# Side-chain edits in a minibinder against a DUF302 protein

The target was a DUF302 domain-containing protein from Vibrionaceae.

Target sequence: MTTKIKRFLIATAILMNTQATFSAEEKVEQLGLFTNVGSACPFTIDQVYNAVEGEFVRARVKPSDNLLFNLNISVSCIAITNQAGNKTGYAVSYDIRYGTKMEGETNVLIETPQYGSMLVGGDGAGSSLFFINAIKNSTSSALTDFLKMTME

Starting binder sequence: MRIIFVDDPDLDDDDGNHAEVNKDDVEPGDLVIFNITFIDDDGDIDRYILFALLNDDGSVTFYPFEL

Backbone model:
Amino acid sequence: MTTKIKRFLIATAILMNTQATFSAEEKVEQLGLFTNVGSACPFTIDQVYNAVEGEFVRARVKPSDNLLFNLNISVSCIAITNQAGNKTGYAVSYDIRYGTKMEGETNVLIETPQYGSMLVGGDGAGSSLFFINAIKNSTSSALTDFLKMTME
Amino acid sequence: MRIIFVDDPDLDDDDGNHAEVNKDDVEPGDLVIFNITFIDDDGDIDRYILFALLNDDGSVTFYPFEL
């Protein structure tokens, strides 16, 4: 009785220590990143990509060229113009979803969860920052949920 | 169809007139209405009603109307 119990307890302790060691050496998670920004937006695809990549870095998630499982960020804008033809502001729709993309095929987006909003702002730098920050914050929420899924 | 009103703040410089509606709070077929005031580059005040429709695929169609 005692010998079998001692061997079981030693094996359990070794397994727990091994699991803790592996957890301490946990690999950096990877997630495909697919970004699309409409030409009417008051910001560039590079500005969106840089903001999103910053959130990946903070979350310790490496953006991957493998898009089989990816985070899809789509941004569409319209300029709001007055009768004189001057741009006065923008309306922005962005959609952040997980997707799956096979080579040579269209990205297939997962209906839920989604992290998108409708935004309205002016044509100044403060409004462009507001738009980028909204996308950045929603990206942070998506990456948090991704990391929670990897902990299971 | 629901109608969701988003009233904009008072006139402001280029930072002060921001609105956000989370798509989780909107169902496809809902009409979102933004009452918007912008100041253009010449300092003139421009007012709009912006209609927004959430499509089944998650895209949004915007319809701005100058007042």

Every structure and every effect on binding described here came from computation rather than experiment.

## 1. Variant K23V/F62P

When it came to K23V with F62P, predicted binding was far worse than for the starting design. The binder's loop residue K23 had hydrogen-bonded to target S93 and the Y94 backbone, while its F62 had rested against target I78, A91, V92 and S93. The variant could not be placed reliably, so its contacts were unknown. Valine lacks lysine's reach and proline can disrupt a strand, so either edit could have been responsible.

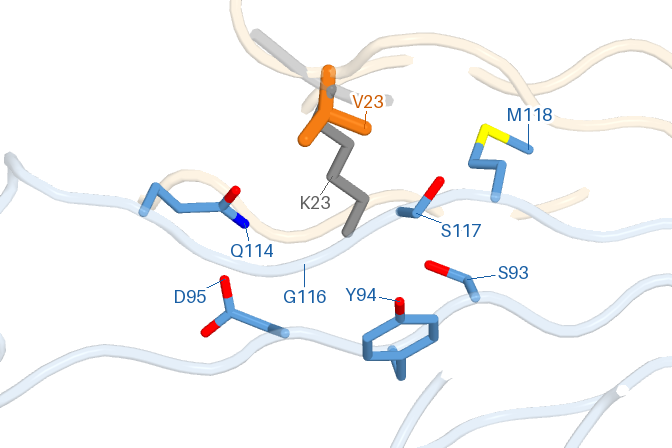
The K23V edit near target S93, Y94 and G116, with the old side chain in gray, the new one in orange and target residues in blue. Throughout, dashed lines are the polar contacts of just the one model drawn; a bond that most other predictions lack is treated as absent in the text.

## 2. Variant E66F

The predicted effect of E66F on binding, judged against the current lead (still the starting design), was a reduction. In the binder's fifth strand, E66 had lain against target N82 and Q83 and hydrogen-bonded to the Q83 backbone. Phenylalanine kept these neighbours but lost the bond, suggesting that this polar patch suited a hydrogen-bonding side chain.

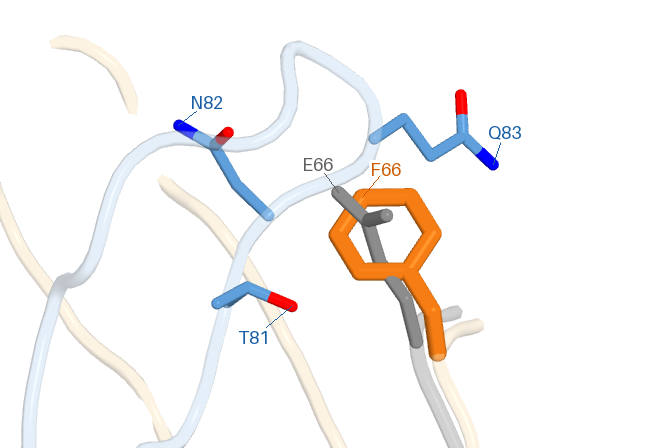
The E66F edit beside target T81, N82 and Q83.

## 3. Variant V21W

The modelled interaction between the target and the V21W variant suffered greatly. Binder V21, in the second strand, had paired backbone to backbone with target M118. Tryptophan preserved that pairing and added side-chain contact with M118. The contacts did not explain the decline, although so large a ring may have been hard to accommodate.

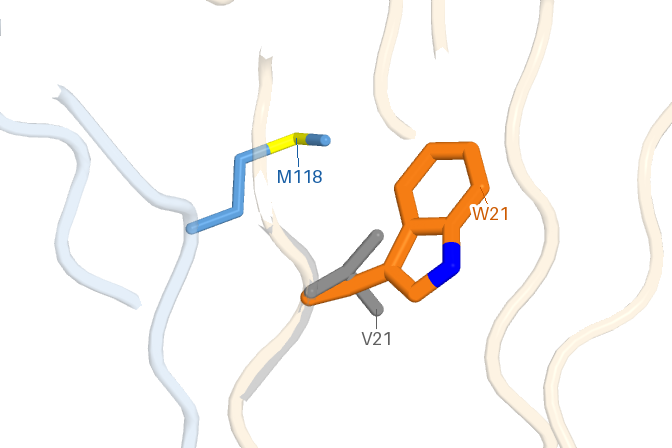
The V21W edit beside target M118.

## 4. Variant F62Y

As for F62Y, the binder was predicted to end up binding worse. This fifth-strand ring still met target I78 and A91, but exchanged its packing against V92 and S93 for a hydrogen bond to the V92 backbone. Binder P64 also lost touch with target I78. The new bond apparently did not repay the cost of placing a hydroxyl in a largely nonpolar site.

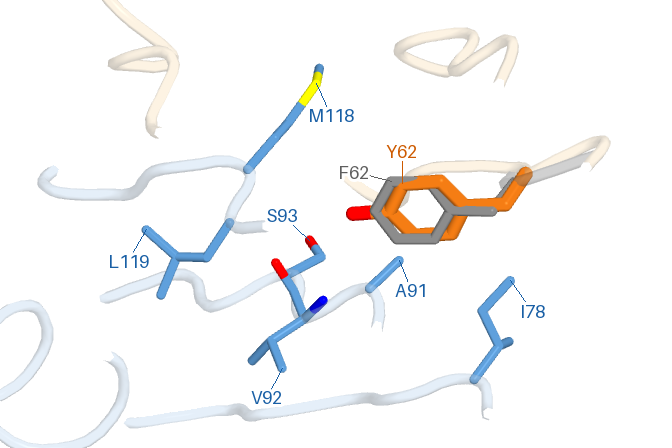
The F62Y edit among target I78, A91, V92 and S93.

## 5. Variant D15E

The D15E variant was expected to bind about as strongly as the current lead, and was not kept. Aspartate in this binder loop had only grazed target G126, and glutamate merely brushed G126 and S127. A longer side chain of the same charge seemed to matter little at so loose a contact.

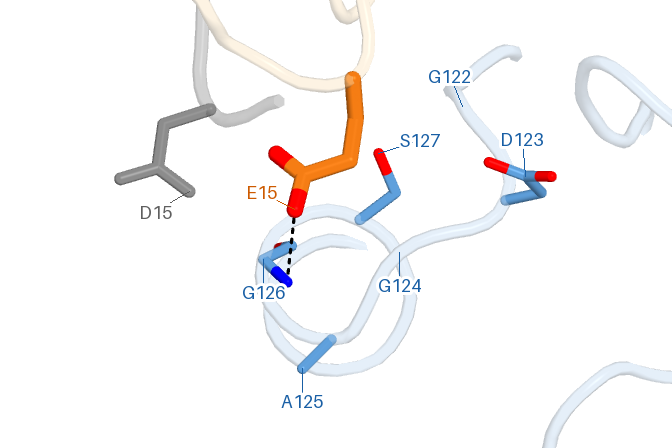
The D15E edit near target G124, G126 and S127, with the old binder laid onto the new pose.

## 6. Variant N22V

Carrying N22V, the binder was predicted to attach far less firmly. Its N22, in the second strand, had made only glancing contact with target Q114, G116 and S117, and no dependable complex emerged for the variant. Such light contacts did not account for so large an effect.

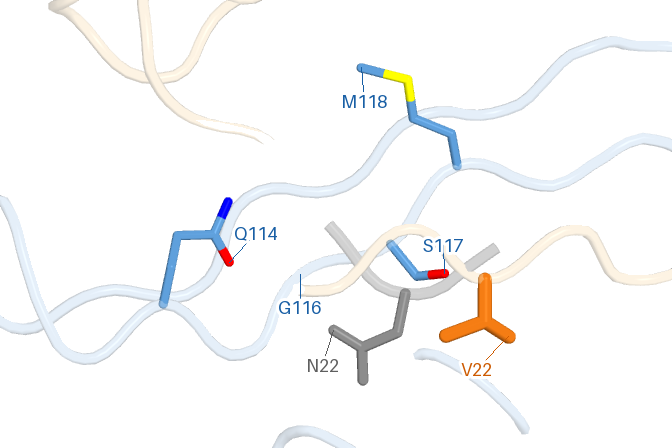
The N22V edit near target Q114, G116 and S117.

## 7. Variant F38Y/P64R

When it came to F38Y with P64R, computed binding got worse. In the binder's third strand, F38 had covered target I80, T88, G89, G121 and G122, whereas tyrosine retained only T88. In the fifth strand, arginine replaced proline's contact with target I78 with a hydrogen bond to target T81. Lost aromatic packing was a plausible cause, but this variant did not separate the edits.

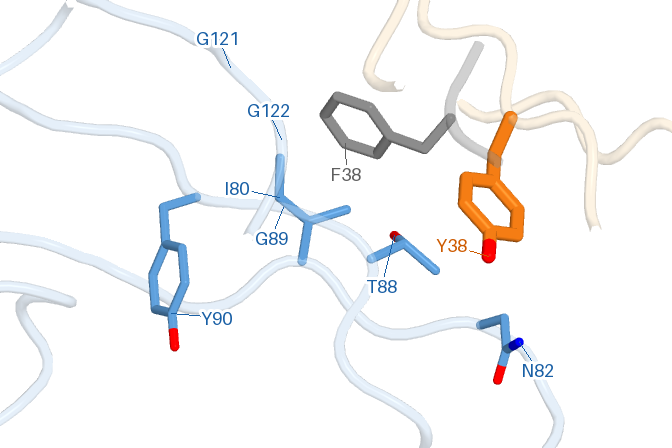
The F38Y edit among target I80, T88, G89, G121 and G122.

## 8. Variant K23A

The effect of K23A on predicted binding, relative to the current lead, was a large reduction. Alanine kept the backbone pairing with target G116 but lost the hydrogen bonds to S93 and Y94. Nearby, binder D24 and V26 parted from target Q114 and M118, respectively. The long lysine side chain therefore appeared to anchor this loop in a way its backbone alone could not.

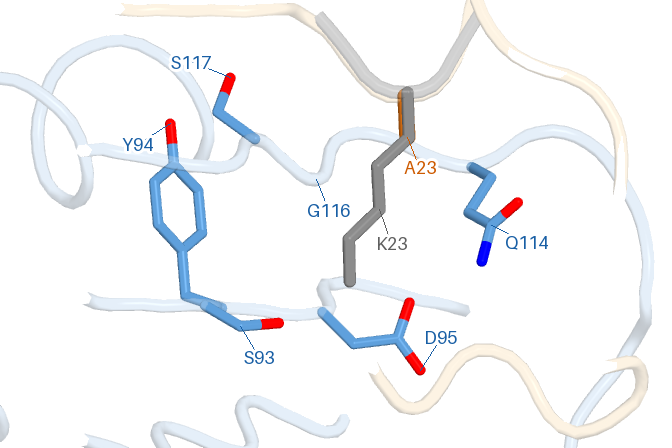
The K23A edit near target S93, Y94, D95 and G116.

## 9. Variant A52L/E66L

The computed interaction between the target and the A52L/E66L variant suffered severely. In the binder's fourth strand, L52 pressed against target M118, which alanine had scarcely reached. Binder L66 still touched target Q83 but lost the hydrogen bond to its backbone and the contact with N82. That loss echoed E66F, although crowding near target M118 might also have contributed.

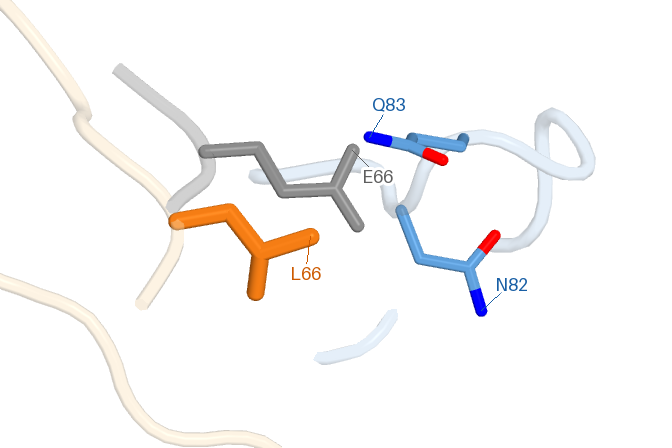
The E66L edit beside target N82 and Q83.

## 10. Variant K23R

As for K23R, the binder ended up with weaker predicted binding. Arginine kept the hydrogen bonds to target S93 and G116 and leaned against D95 and Q114, but the bond to the Y94 backbone disappeared. Together with K23A, this suggested that the site favored lysine's particular length and compact amino group, and that positive charge alone was insufficient.

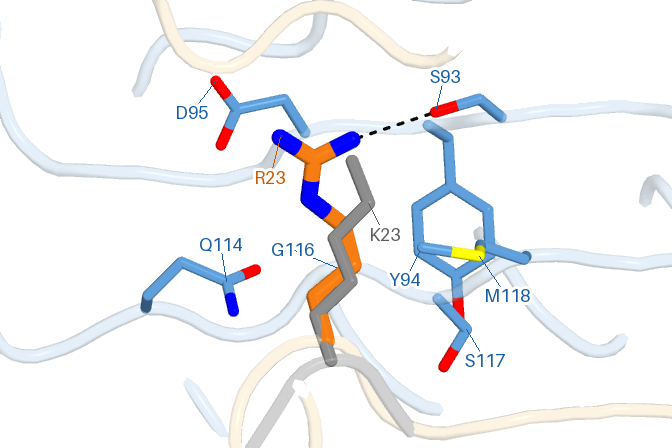
The K23R edit near target S93, Y94, D95 and Q114.

## 11. Variant Y48F

The Y48F variant was predicted to bind more strongly, and became the current lead. In the binder's fourth strand, Y48 had hydrogen-bonded to target T88 and the backbones of T81 and N82. Phenylalanine gave up those bonds and settled against target I80, N82 and T88. Meanwhile, binder D46 gained a hydrogen bond to target T88, and binder L50 reached target V120. Removing the hydroxyl may have freed the threonine for another partner and let the surfaces fit more closely.

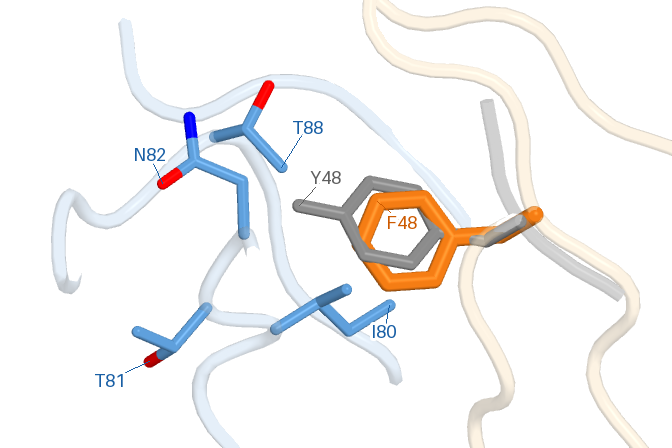
The Y48F edit among target I80, T81, N82 and T88.

## 12. Variant F38Y

Carrying F38Y, the new lead was expected to attach much less firmly. Tyrosine again retained only target T88, giving up I80, G89, V120, G121 and G122, and the contacts just gained by binder D46 and L50 vanished. With the edit now isolated, the likely explanation was that this glycine-rich surface let a plain ring approach closely but left little room for a hydroxyl.

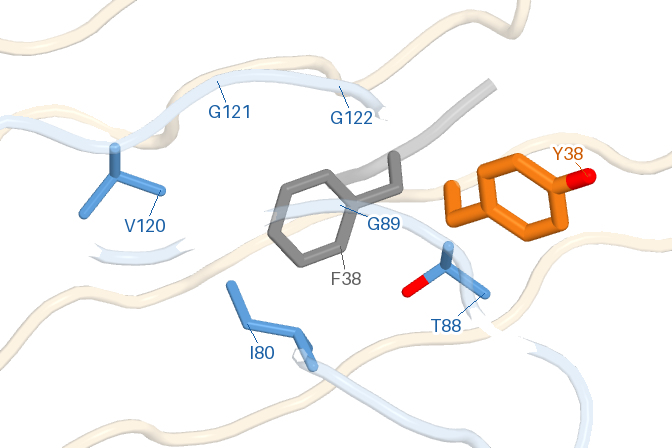
The F38Y edit near target I80, T88, V120 and G121.

## 13. Variant R2K/D8K

When it came to R2K with D8K, predicted binding got better, and both edits joined Y48F in the current lead. Neither binder position, one in the first strand and one in a loop, made steady contact with the target before or after. Binder D41 also came near the like-charged target D123, so the contacts did not explain the gain. D8K made a very acidic binder less negative, which may have helped indirectly, but neither edit was tested alone.

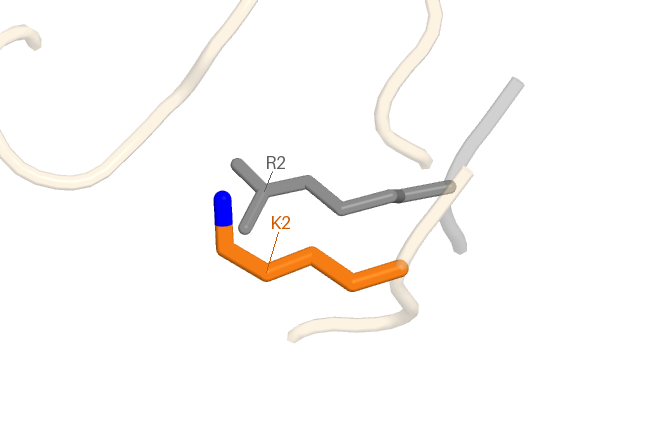
The R2K edit, with no target residue close enough to be drawn.

## 14. Variant F48Y/F62L

The modelled effect of F48Y with F62L, judged against the current lead, was a large reduction in binding. The restored tyrosine touched only target I80, and binder D46 lost its hydrogen bonds to target N82 and T88. Leucine reached target I78 and A91 but no longer V92 or S93. Reversing a favorable edit and shrinking the side chain at binder position 62 could both have contributed.

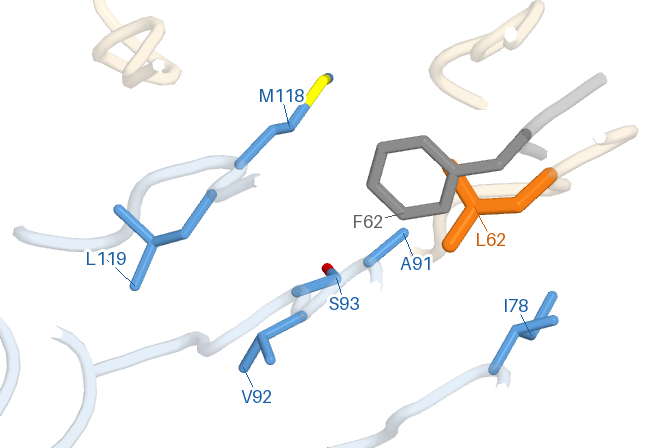
The F62L edit among target I78, A91, V92 and S93.

## 15. Variant D13T

The predicted interaction between the target and the D13T variant suffered. The binder's loop residue D13 had only skimmed target G126, whereas threonine met G122 and paired with the G124 backbone. However, binder H18 lost its hydrogen bond and packing with target S127, and binder F38 lost target G121. The loop seemed to have gained its contacts at the expense of more useful ones.

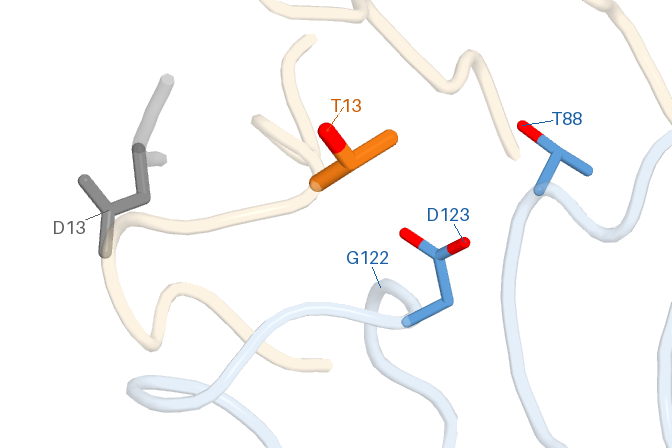
The D13T edit near target T88, G122 and D123, with the old binder laid onto the new pose.

## 16. Variant I36G

As for I36G, the binder was computed to end up binding worse. Its I36, in the third strand, had rested on target V120, while glycine made no lasting contact. Binder F48 gained contact with that valine, but binder F38 lost it. Removing the side chain probably left a gap in the hydrophobic cluster and may have loosened the strand.

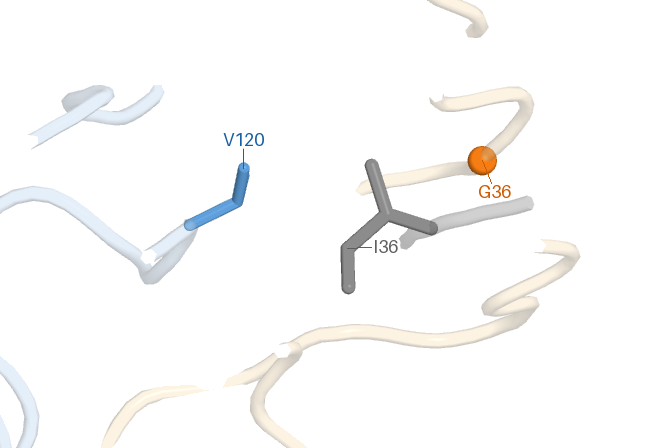
The I36G edit beside target V120.

## 17. Variant A19K

The A19K variant was expected to bind less strongly. This position in the binder's second strand kept its backbone pairing with target V120, and lysine added no contact of its own. Elsewhere, binder F38 lost target V120, binder F48 lost target T88, and binder D46 no longer hydrogen-bonded to that threonine. The long, charged side chain may have disturbed how the surfaces sat together.

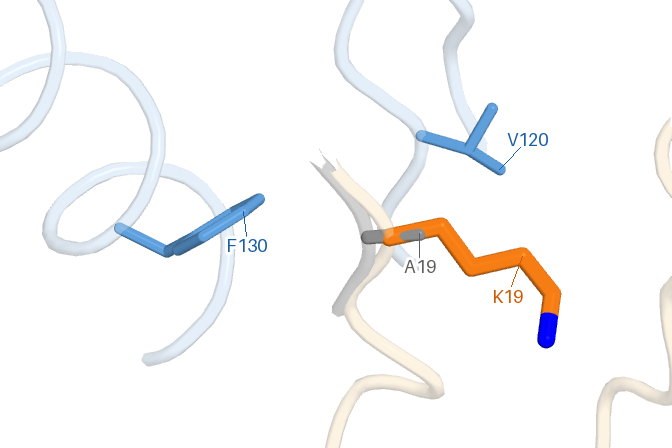
The A19K edit near target V120 and F130.

## 18. Variant H18F

Carrying H18F, the binder was predicted to attach less firmly. Its loop residue H18 had lain against target S127 and F130 while hydrogen-bonding to the serine. Phenylalanine kept target F130 and gained L119, but lost S127. Histidine presumably suited this mixed surface because it offered both a ring and a polar group.

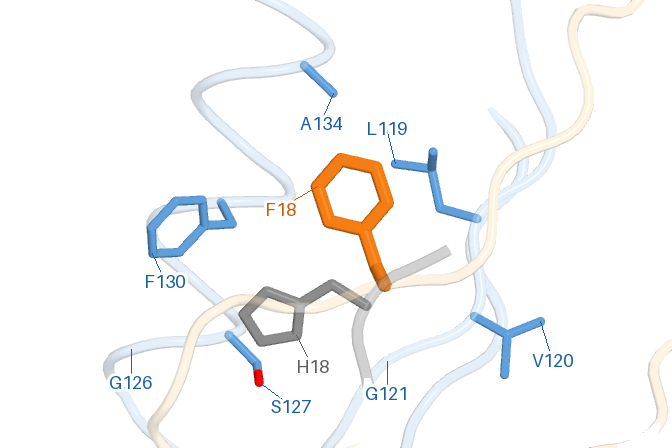
The H18F edit among target L119, S127 and F130.

## The final design and what the predictions favored

The best design overall was variant 13, which carried R2K, D8K and Y48F. It was predicted to bind far better than the starting design, and its interface was modelled with confidence.

Final binder sequence: MKIIFVDKPDLDDDDGNHAEVNKDDVEPGDLVIFNITFIDDDGDIDRFILFALLNDDGSVTFYPFEL

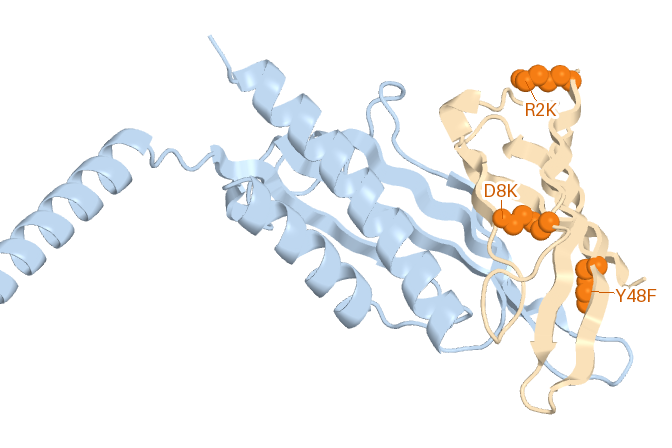
The whole final complex, with the target in pale blue, the binder in pale orange and the side chains changed by R2K, D8K and Y48F as orange spheres.

The predictions favored a binder whose A19, V21 and K23 paired backbone to backbone with target V120, M118 and G116. Small nonpolar side chains fared better at binder positions 19 and 21 than the larger ones tried, and N22 was worth retaining despite its sparse contacts.

Beside this pairing, the models preferred hydrophobic cover for target I78, I80, A91, V120 and the neighbouring glycines. Phenylalanine outperformed tyrosine at binder positions 38, 48 and 62, and isoleucine outperformed glycine at position 36.

The favored polar anchors were specific: binder K23 for target S93 and Y94, with a salt bridge to D95 in the final model; binder H18 for target S127; and binder E66 for the target's Q83 backbone. Binder D46 also bonded to target N82 and T88, although it was never edited. Lysines at binder positions 2 and 8 were favored as a pair, for reasons that remained unclear.

The predictions argued against adding hydroxyls to the interface phenylalanines, enlarging side chains along the paired strand, or trading polar anchors for hydrophobic ones, even where such an edit created new contacts.